# A helical minibinder against a MarR family regulator

The target is a MarR family transcriptional regulator from Bacilli. Its site runs from an N-terminal loop along a helix, where arginines flank a hydrophobic patch.

Target sequence: MANSLSKPERQKLATWFRMVRFINQSNNHSNDFLKQFGLTVSQFDMLNQILLHQPLTQKELAEHLIISKGGISQMVKKLEDNGWITREKKATQKYLTLTLAGQQLMDKCQLQQARFQAAMFDGLSADENEALAQIVRKLNNQLKEKGVVHYVE

Starting binder, 91 residues: SEEEKEKMAKKAFDLFMKAMKLTLQLLQMKSDIGAAGDNSEEAQKKLKKINAMLEVLYDQLEFLQDADTHKEILKEAKKELAKVEKQMKEN

Modelled complex:
């Protein structure tokens, strides 16, 4: 068991936390922005995935979620209670779709949130945005190559 | 001296690990609130406190990554981490 981290290892972990910080700050700002529509960013993410992929099961919804991975059943119930989604039984499966109210809500906010989120990158030059995209793509590709991990504990 | 450098590097490591542990604990608390779907005023106040503590910890992780020879950075980090830890126990 290692009893210390090297300086390069600490620097790599700090880089990881920079990414975590950026995502969390982005989500905090989106939550504040989406308050005008009565939404959190997690609710928006879920509604947006339903908009794009409906009708879909809750399992399929979980596979598409970008931001929210925990508490899917609770969040689905909340969106249903708010009148934005409905659940239809078809054979042995229950499928999620937007209600008219849910669709009208997303018509108002989908593009505005996308523009708001994109604006978070306005501090970067075009070259910086491209470099960041390539770096993140490289990291994600490395994770895909190691996607099956075998542990012995 | 080499002994002083090693002692400060060990202190920087210990504080970095503590900052990382507290950050991960706060992120888990935030995730739990999100999973519960609780949008109450009380939950929003708790999230604000969590986010404020996270910002402190992110700053300390920034400072601690290169703090091996900076006594003032280590002193401030110890103070800030203790404050965050106390705040977490009160909530």
């Amino acid at each position: 068991m290692a009893n210390s981290l090297s300086k390069p290892e600490r620097q790599k972990l700090a880089t990881w936390f920079r990414m975590v910080r950026f995502i969390n700050q982005s989500n905090n700002h989106s939550n504040d922005f989406l308050k005008q529509f009565g939404l959190t960013v997690s609710q928006f993410d879920m509604l947006n995935q339903i908009l794009l992929h409906q009708p879909l099961t809750q399992k399929e919804l979980a596979e598409h979620l970008i931001i929210s991975k925990g508490g899917i059943s609770q969040m689905v119930k909340k969106l249903e209670d708010n009148g934005w989604i409905t659940r239809e039984k078809k054979a042995t499966q229950k499928y999620l779709t937007l209600t008219l109210a849910g669709q009208q809500l997303m018509d108002k906010c989908q593009l505005q949130q996308a523009r708001f989120q994109a604006a978070m990158f306005d501090g970067l030059s075009a070259d910086e945005n491209e470099a960041l995209a390539q770096i993140v793509r490289k990291l994600n590709n490395q994770l895909k190559e190691k996607g099956v991990v075998h542990y012995v504990e | 001296s080499e002994e002083e450098k090693e002692k400060m590097a060990k202190k920087a490591f210990d504080l970095f690990m503590k900052a990382m542990k507290l950050t991960l604990q706060l992120l888990q608390m935030k995730s739990d609130i999100g999973a519960a779907g609780d949008n109450s005023e009380e939950a929003q106040k708790k999230l604000k406190k969590i986010n404020a503590m996270l910002e402190v910890l992110y700053d300390q992780l920034e400072f601690l990554q290169d703090a091996d020879t900076h006594k003032e950075i280590l002193k401030e980090a110890k103070k800030e981490l203790a404050k965050v830890e106390k705040q977490m126990k009160e909530n």

All structures and outcomes here were computed, and none was checked by experiment.

At the start, binder helix 1 laid mostly nonpolar side chains against target L5, L13, F17 and V20, while helix 2 and the following loop offered carboxylates to target K7, R10, R18 and R21. Each mutant was made from, and compared with, the best design so far. Residues are the binder's unless assigned to the target.

## Y58F

Y58F was predicted to outperform the starting design and was kept. The tyrosine had rested on target R21, and phenylalanine reached target V20 as well, suggesting that the ring sat better there without its hydroxyl. Elsewhere, K30 gained a hydrogen bond to target N24, and A36 lost its backbone bond to target Q74.

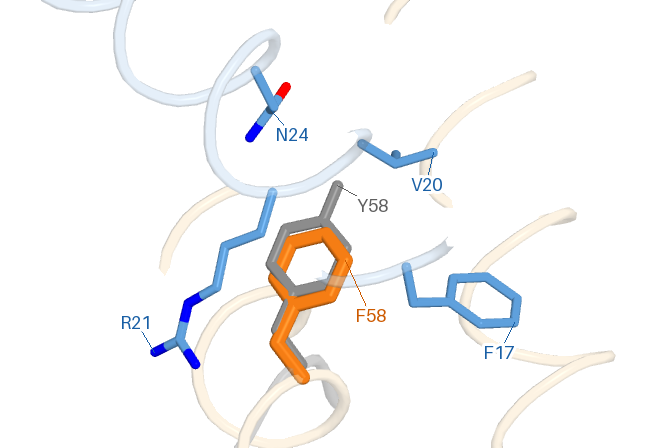
Y58F, with the old side chain gray, the new one orange, and target F17, V20, R21 and N24 blue. Throughout, dashed lines are the polar contacts of just the one model drawn; the text counts only contacts that most of the models share.

## M20V/D59W/Q65R

The modelled grip of M20V/D59W/Q65R loosened. Valine still touched target F17, but tryptophan gave up the salt bridge to target R21, and R65 replaced a hydrogen bond to target R18 with a nearby positive charge. Both helix 2 changes probably suited this basic surface poorly.

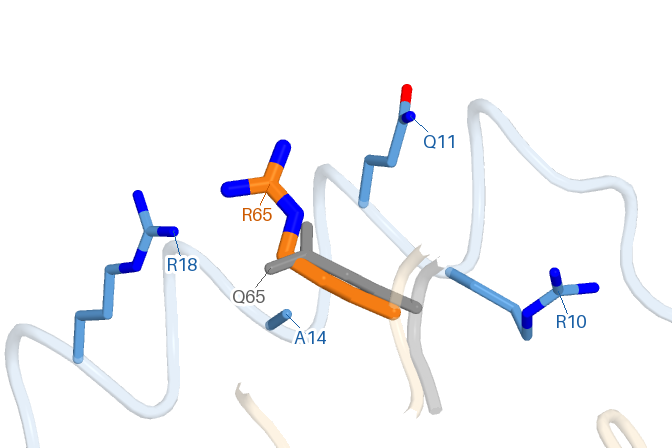
Q65R beside target R10, Q11, A14 and R18.

## F58Y/D68E

The binding prediction for F58Y/D68E was a loss. Glutamate preserved the loop's salt bridge to target R10, whereas tyrosine let go of target V20. Given the earlier single change at 58, the restored hydroxyl was the likelier cause.

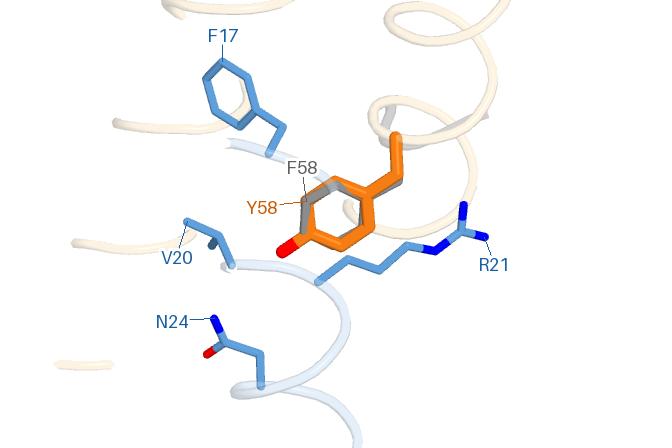
F58Y beside target F17, V20, R21 and N24.

## F13H/T23F/Q65M

F13H/T23F/Q65M was expected to disfavor complex formation. Histidine bonded to the backbone of target N3 but left target L5, and methionine lost the hydrogen bond to target R18. F23 spread over target W16, F17 and V20 while L24 lost the first two, so the ring may simply have displaced its neighbor.

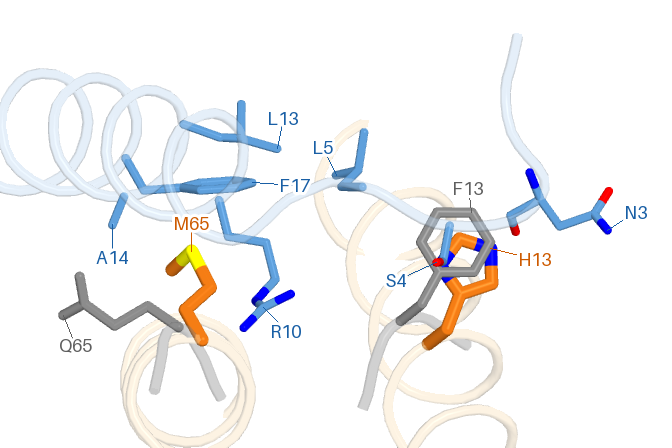
F13H and Q65M with target N3, S4, L5, R10 and A14.

## F13Y/G34E

Computed target engagement improved with F13Y/G34E, and both changes were carried forward. Tyrosine stayed on target S4 and L5 but left target N3, and E34 only grazed target N31 and M75. These contacts did not explain the gain.

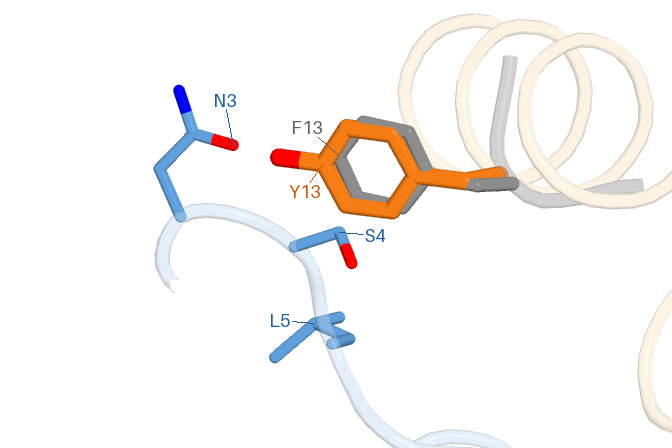
F13Y beside target N3, S4 and L5.

## E55D

E55D had essentially no expected effect on affinity and was not kept. The shorter acid held the salt bridge to target R21 but lost the hydrogen bond to target Q25, which therefore seemed dispensable.

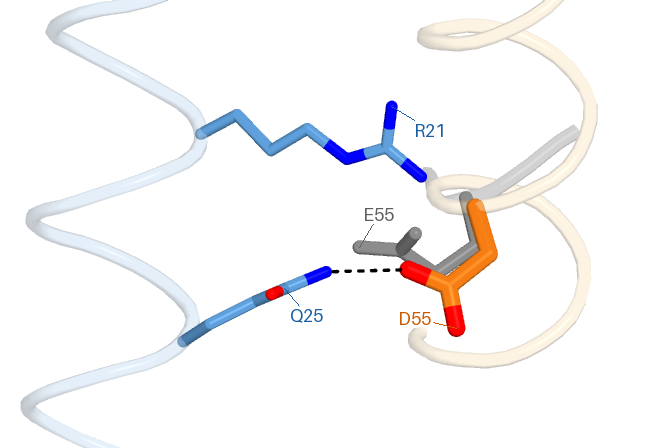
E55D beside target R21 and Q25.

## F16I/L24V/E55I

F16I/L24V/E55I was predicted to fall far below the best design so far. Residue 16 traded target R10 and L13 for target L5, V24 no longer reached target W16 or F17, and I55 lost the bonds to target R21 and Q25. The binder shifted and shed further helix 1 contacts, probably because several anchors had gone at once.

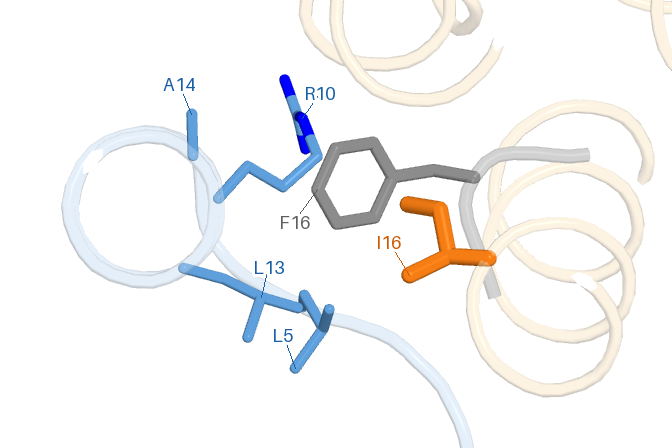
F16I among target L5, R10, L13 and A14.

## Y13Q/A36N/D66N

The predicted grip of Y13Q/A36N/D66N tightened, making it the best design so far. Q13 hydrogen-bonded to target S4, N66 exchanged a salt bridge with target K7 for a hydrogen bond to target Q11, and residue 36 remained peripheral. F16 also reached target L5, and N51 bonded to target N28. The added hydrogen bonds may have helped, though no single change could be credited.

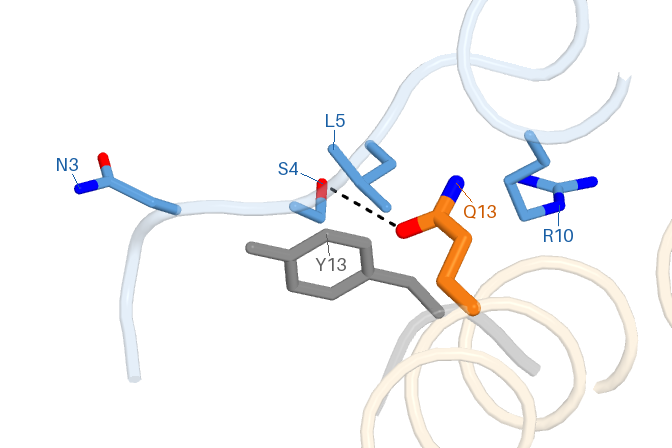
Y13Q beside target N3, S4, L5 and R10.

## N36Y/D59Q/Q65E

For N36Y/D59Q/Q65E, predicted binding was about unchanged, and the mutant was set aside. Q59 lost the salt bridge to target R21, but E62 picked one up with that arginine, E65 paired with target R18, and Y36 leaned on target Q74. Gains and losses plausibly cancelled.

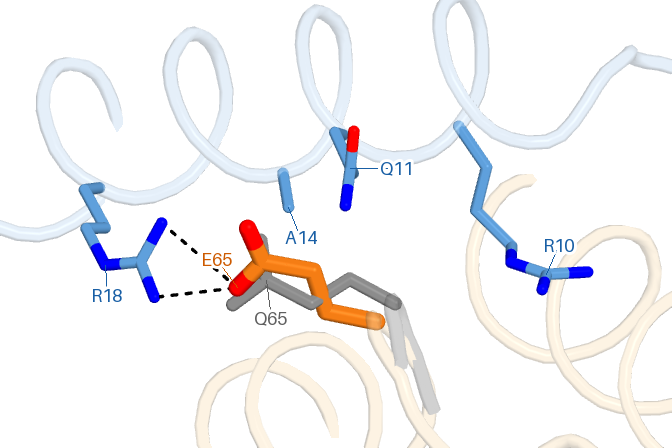
Q65E beside target R10, Q11, A14 and R18.

## T23W/N51T

T23W/N51T was predicted to strongly disfavor complex formation. Tryptophan covered target W16, F17 and V20, but M20 and L24 both came off target F17, again suggesting crowding. Threonine at 51 also lost the hydrogen bond to target N28.

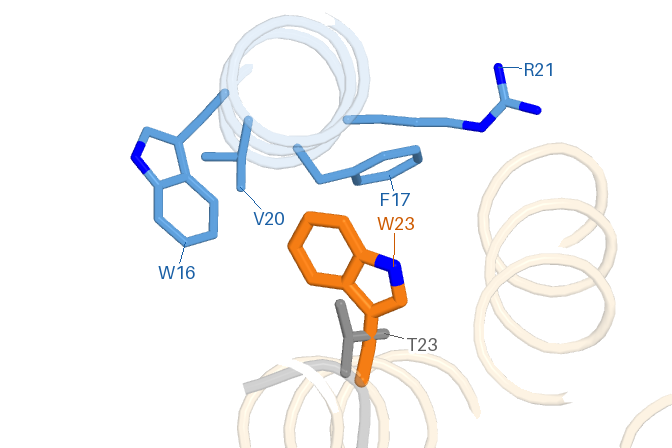
T23W against target W16, F17, V20 and R21.

## T23Y/Q44V

Modelled engagement fell sharply with T23Y/Q44V. Tyrosine touched target F17 as threonine had, but L24 lost that residue, F58 left target V20, and N51 lost its bond to target N28. Since Q44 had only brushed target K35, bulk at 23 was the more plausible cause.

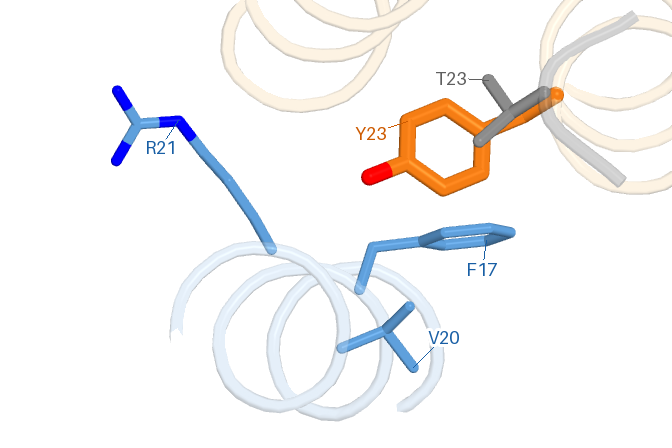
T23Y against target F17, V20 and R21.

## N36A

No real effect on affinity was expected from N36A, and it was not adopted here. Either side chain merely skimmed target Q74, so the amide apparently contributed little.

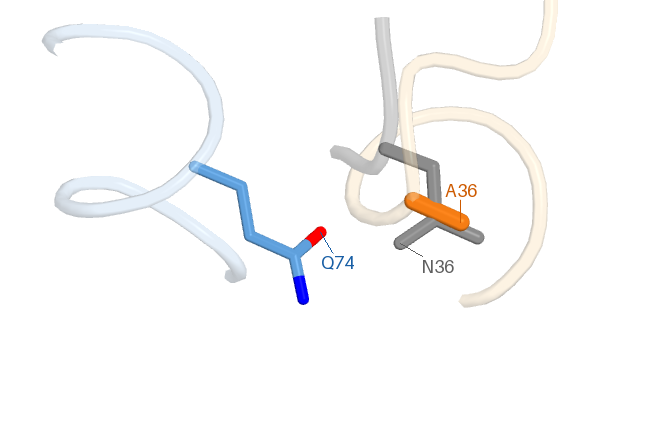
N36A beside target Q74.

## K7E/Q13S/N36A

K7E/Q13S/N36A was computed to outperform the best design so far and replaced it. Serine nestled against target S4 and L5 and hydrogen-bonded to the latter's backbone. M20 gained target L13, and L64 and Q65 made backbone hydrogen bonds to target R10. A smaller residue 13 may have allowed closer seating. N36A alone had been neutral, but E7, despite lacking a lasting contact, could have helped through its charge.

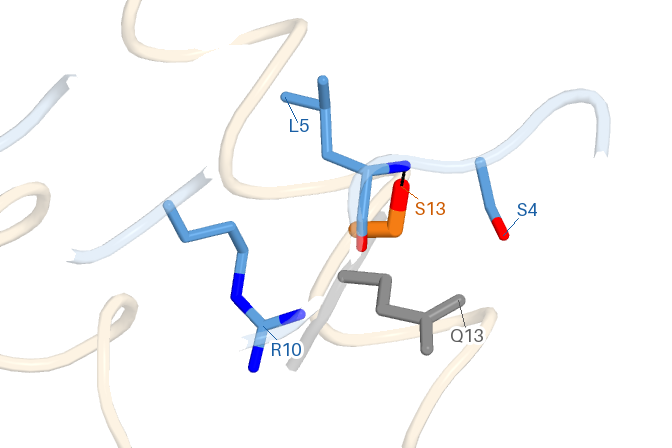
Q13S beside target S4, L5 and R10.

## E34S

With E34S the modelled grip neither tightened nor loosened, so glutamate stayed. Serine replaced a glancing contact with target N31 by a hydrogen bond to target S42. Such a bond at the rim may do little more than replace one to water.

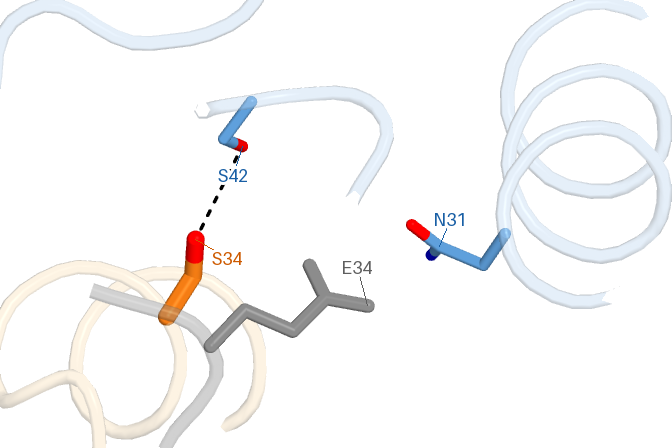
E34S beside target N31 and S42.

## M20F/A35S/F58Y

The binding prediction for M20F/A35S/F58Y was a large loss. F20 touched target L13 and F17 as methionine had, and S35 made only faint contacts. Y58 again lost target V20, and Q65 lost its backbone bond to target R10. The tyrosine probably contributed, and a rigid ring at 20 may have fitted less well than flexible methionine.

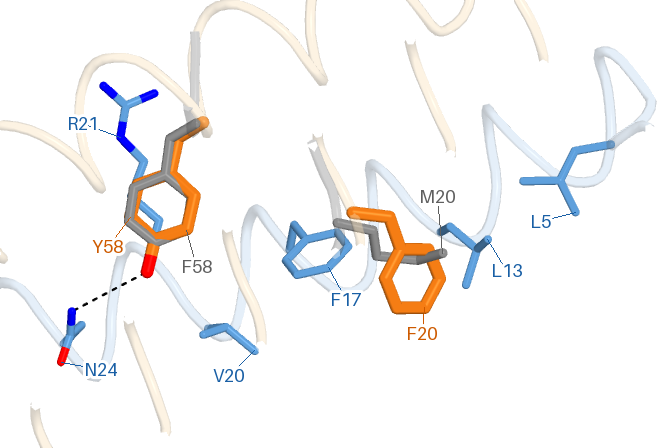
F58Y and M20F among target L13, F17, V20 and R21.

## A36S

A36S was expected to leave complex formation unaffected, and alanine was retained. Serine, like alanine, hardly met target Q74, which presumably left its hydroxyl little to do.

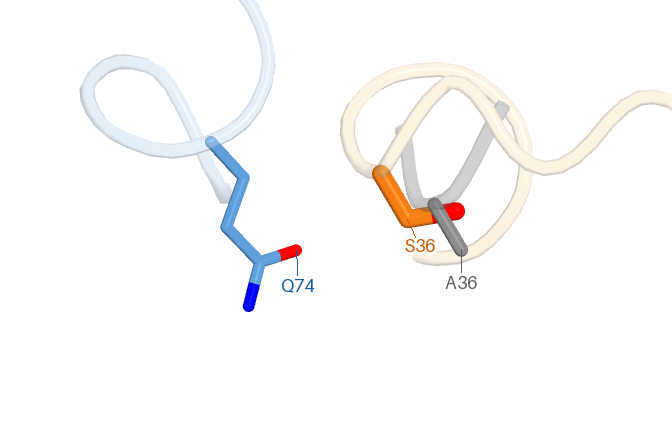
A36S beside target Q74.

## S31D

Computed engagement with S31D was comparable to that of the best design so far, which stayed in place. Neither residue held a persistent contact with the target, so the new charge apparently found no partner.

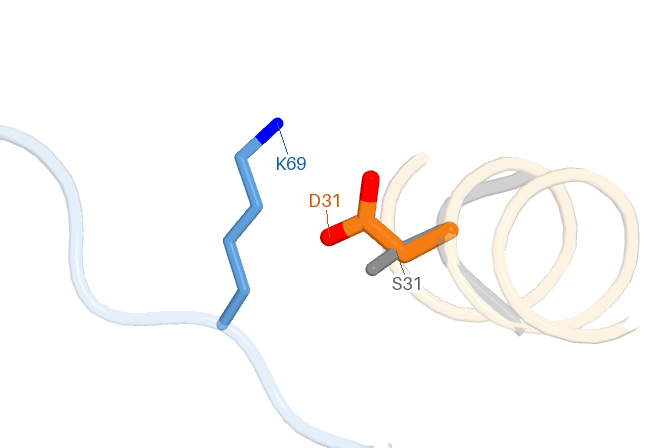
S31D with target K69.

## N51S/E62Y/D68W

The predicted effect of N51S/E62Y/D68W on affinity was severely detrimental. Residue 51 was marginal before and after. Y62 still lay against target R18, and W68 against target K7 and R10, but both salt bridges were gone, as were the hydrogen bonds from Q65 to those arginines. Aromatic packing seemed a poor substitute for charge pairing.

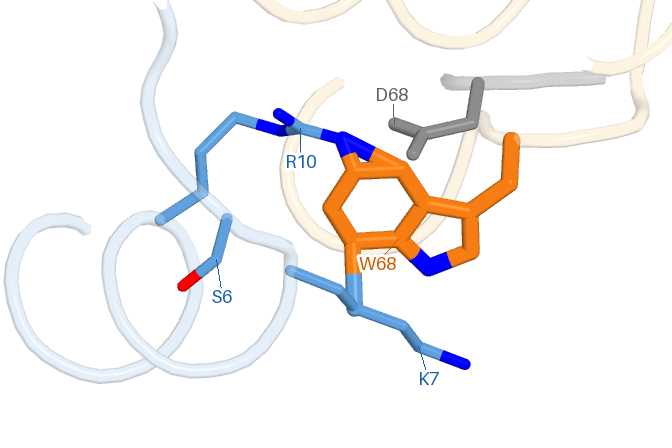
D68W beside target S6, K7 and R10.

## The design carrying K7E/F13S/G34E/Y58F/D66N

The best design overall came from the K7E/Q13S/N36A mutant. It differed from the start by K7E/F13S/G34E/Y58F/D66N and was predicted to bind far better, with a confidently modelled interface.

Final sequence: SEEEKEEMAKKASDLFMKAMKLTLQLLQMKSDIEAAGDNSEEAQKKLKKINAMLEVLFDQLEFLQNADTHKEILKEAKKELAKVEKQMKEN

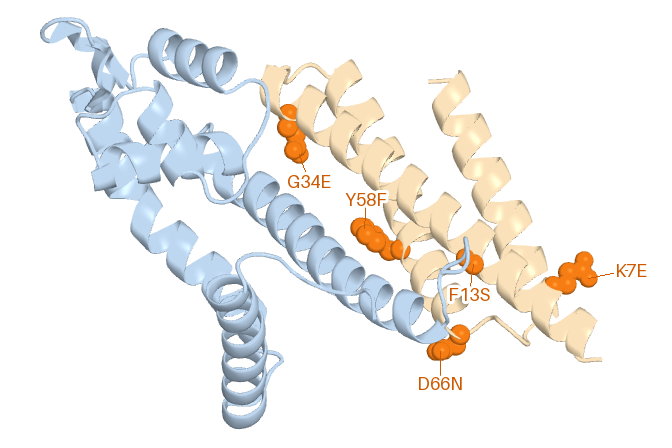
The whole final complex, with the target pale blue, the binder pale orange, and side chains that differ from the start as orange spheres.

## What this target wants

The predictions favor a snug, largely nonpolar core, with binder F16, M17, M20, T23, L24, F58 and L61 covering target L5, L13, F17 and V20. Phenylalanine over tyrosine at 58 was the one gain isolated by a single change. Every mutant with an aromatic at 20 or 23 fared worse, as did the one that shrank 16 and 24, though all carried other changes.

Around that core, the predictions favor acids at binder 55 and 59 for target R21, at 62 for target R18, and at 68 for target R10. They also favor hydrogen-bonding side chains at 65 and 66 and a small polar residue at 13 against the target's N-terminal loop, while K30 bonds to target N24 and N28. They argue against placing a positive charge near the target's arginines or replacing the acids that pair with them by hydrophobic residues. Binder positions 31, 34 and 36 tolerated the single changes tried, with little predicted gain or loss.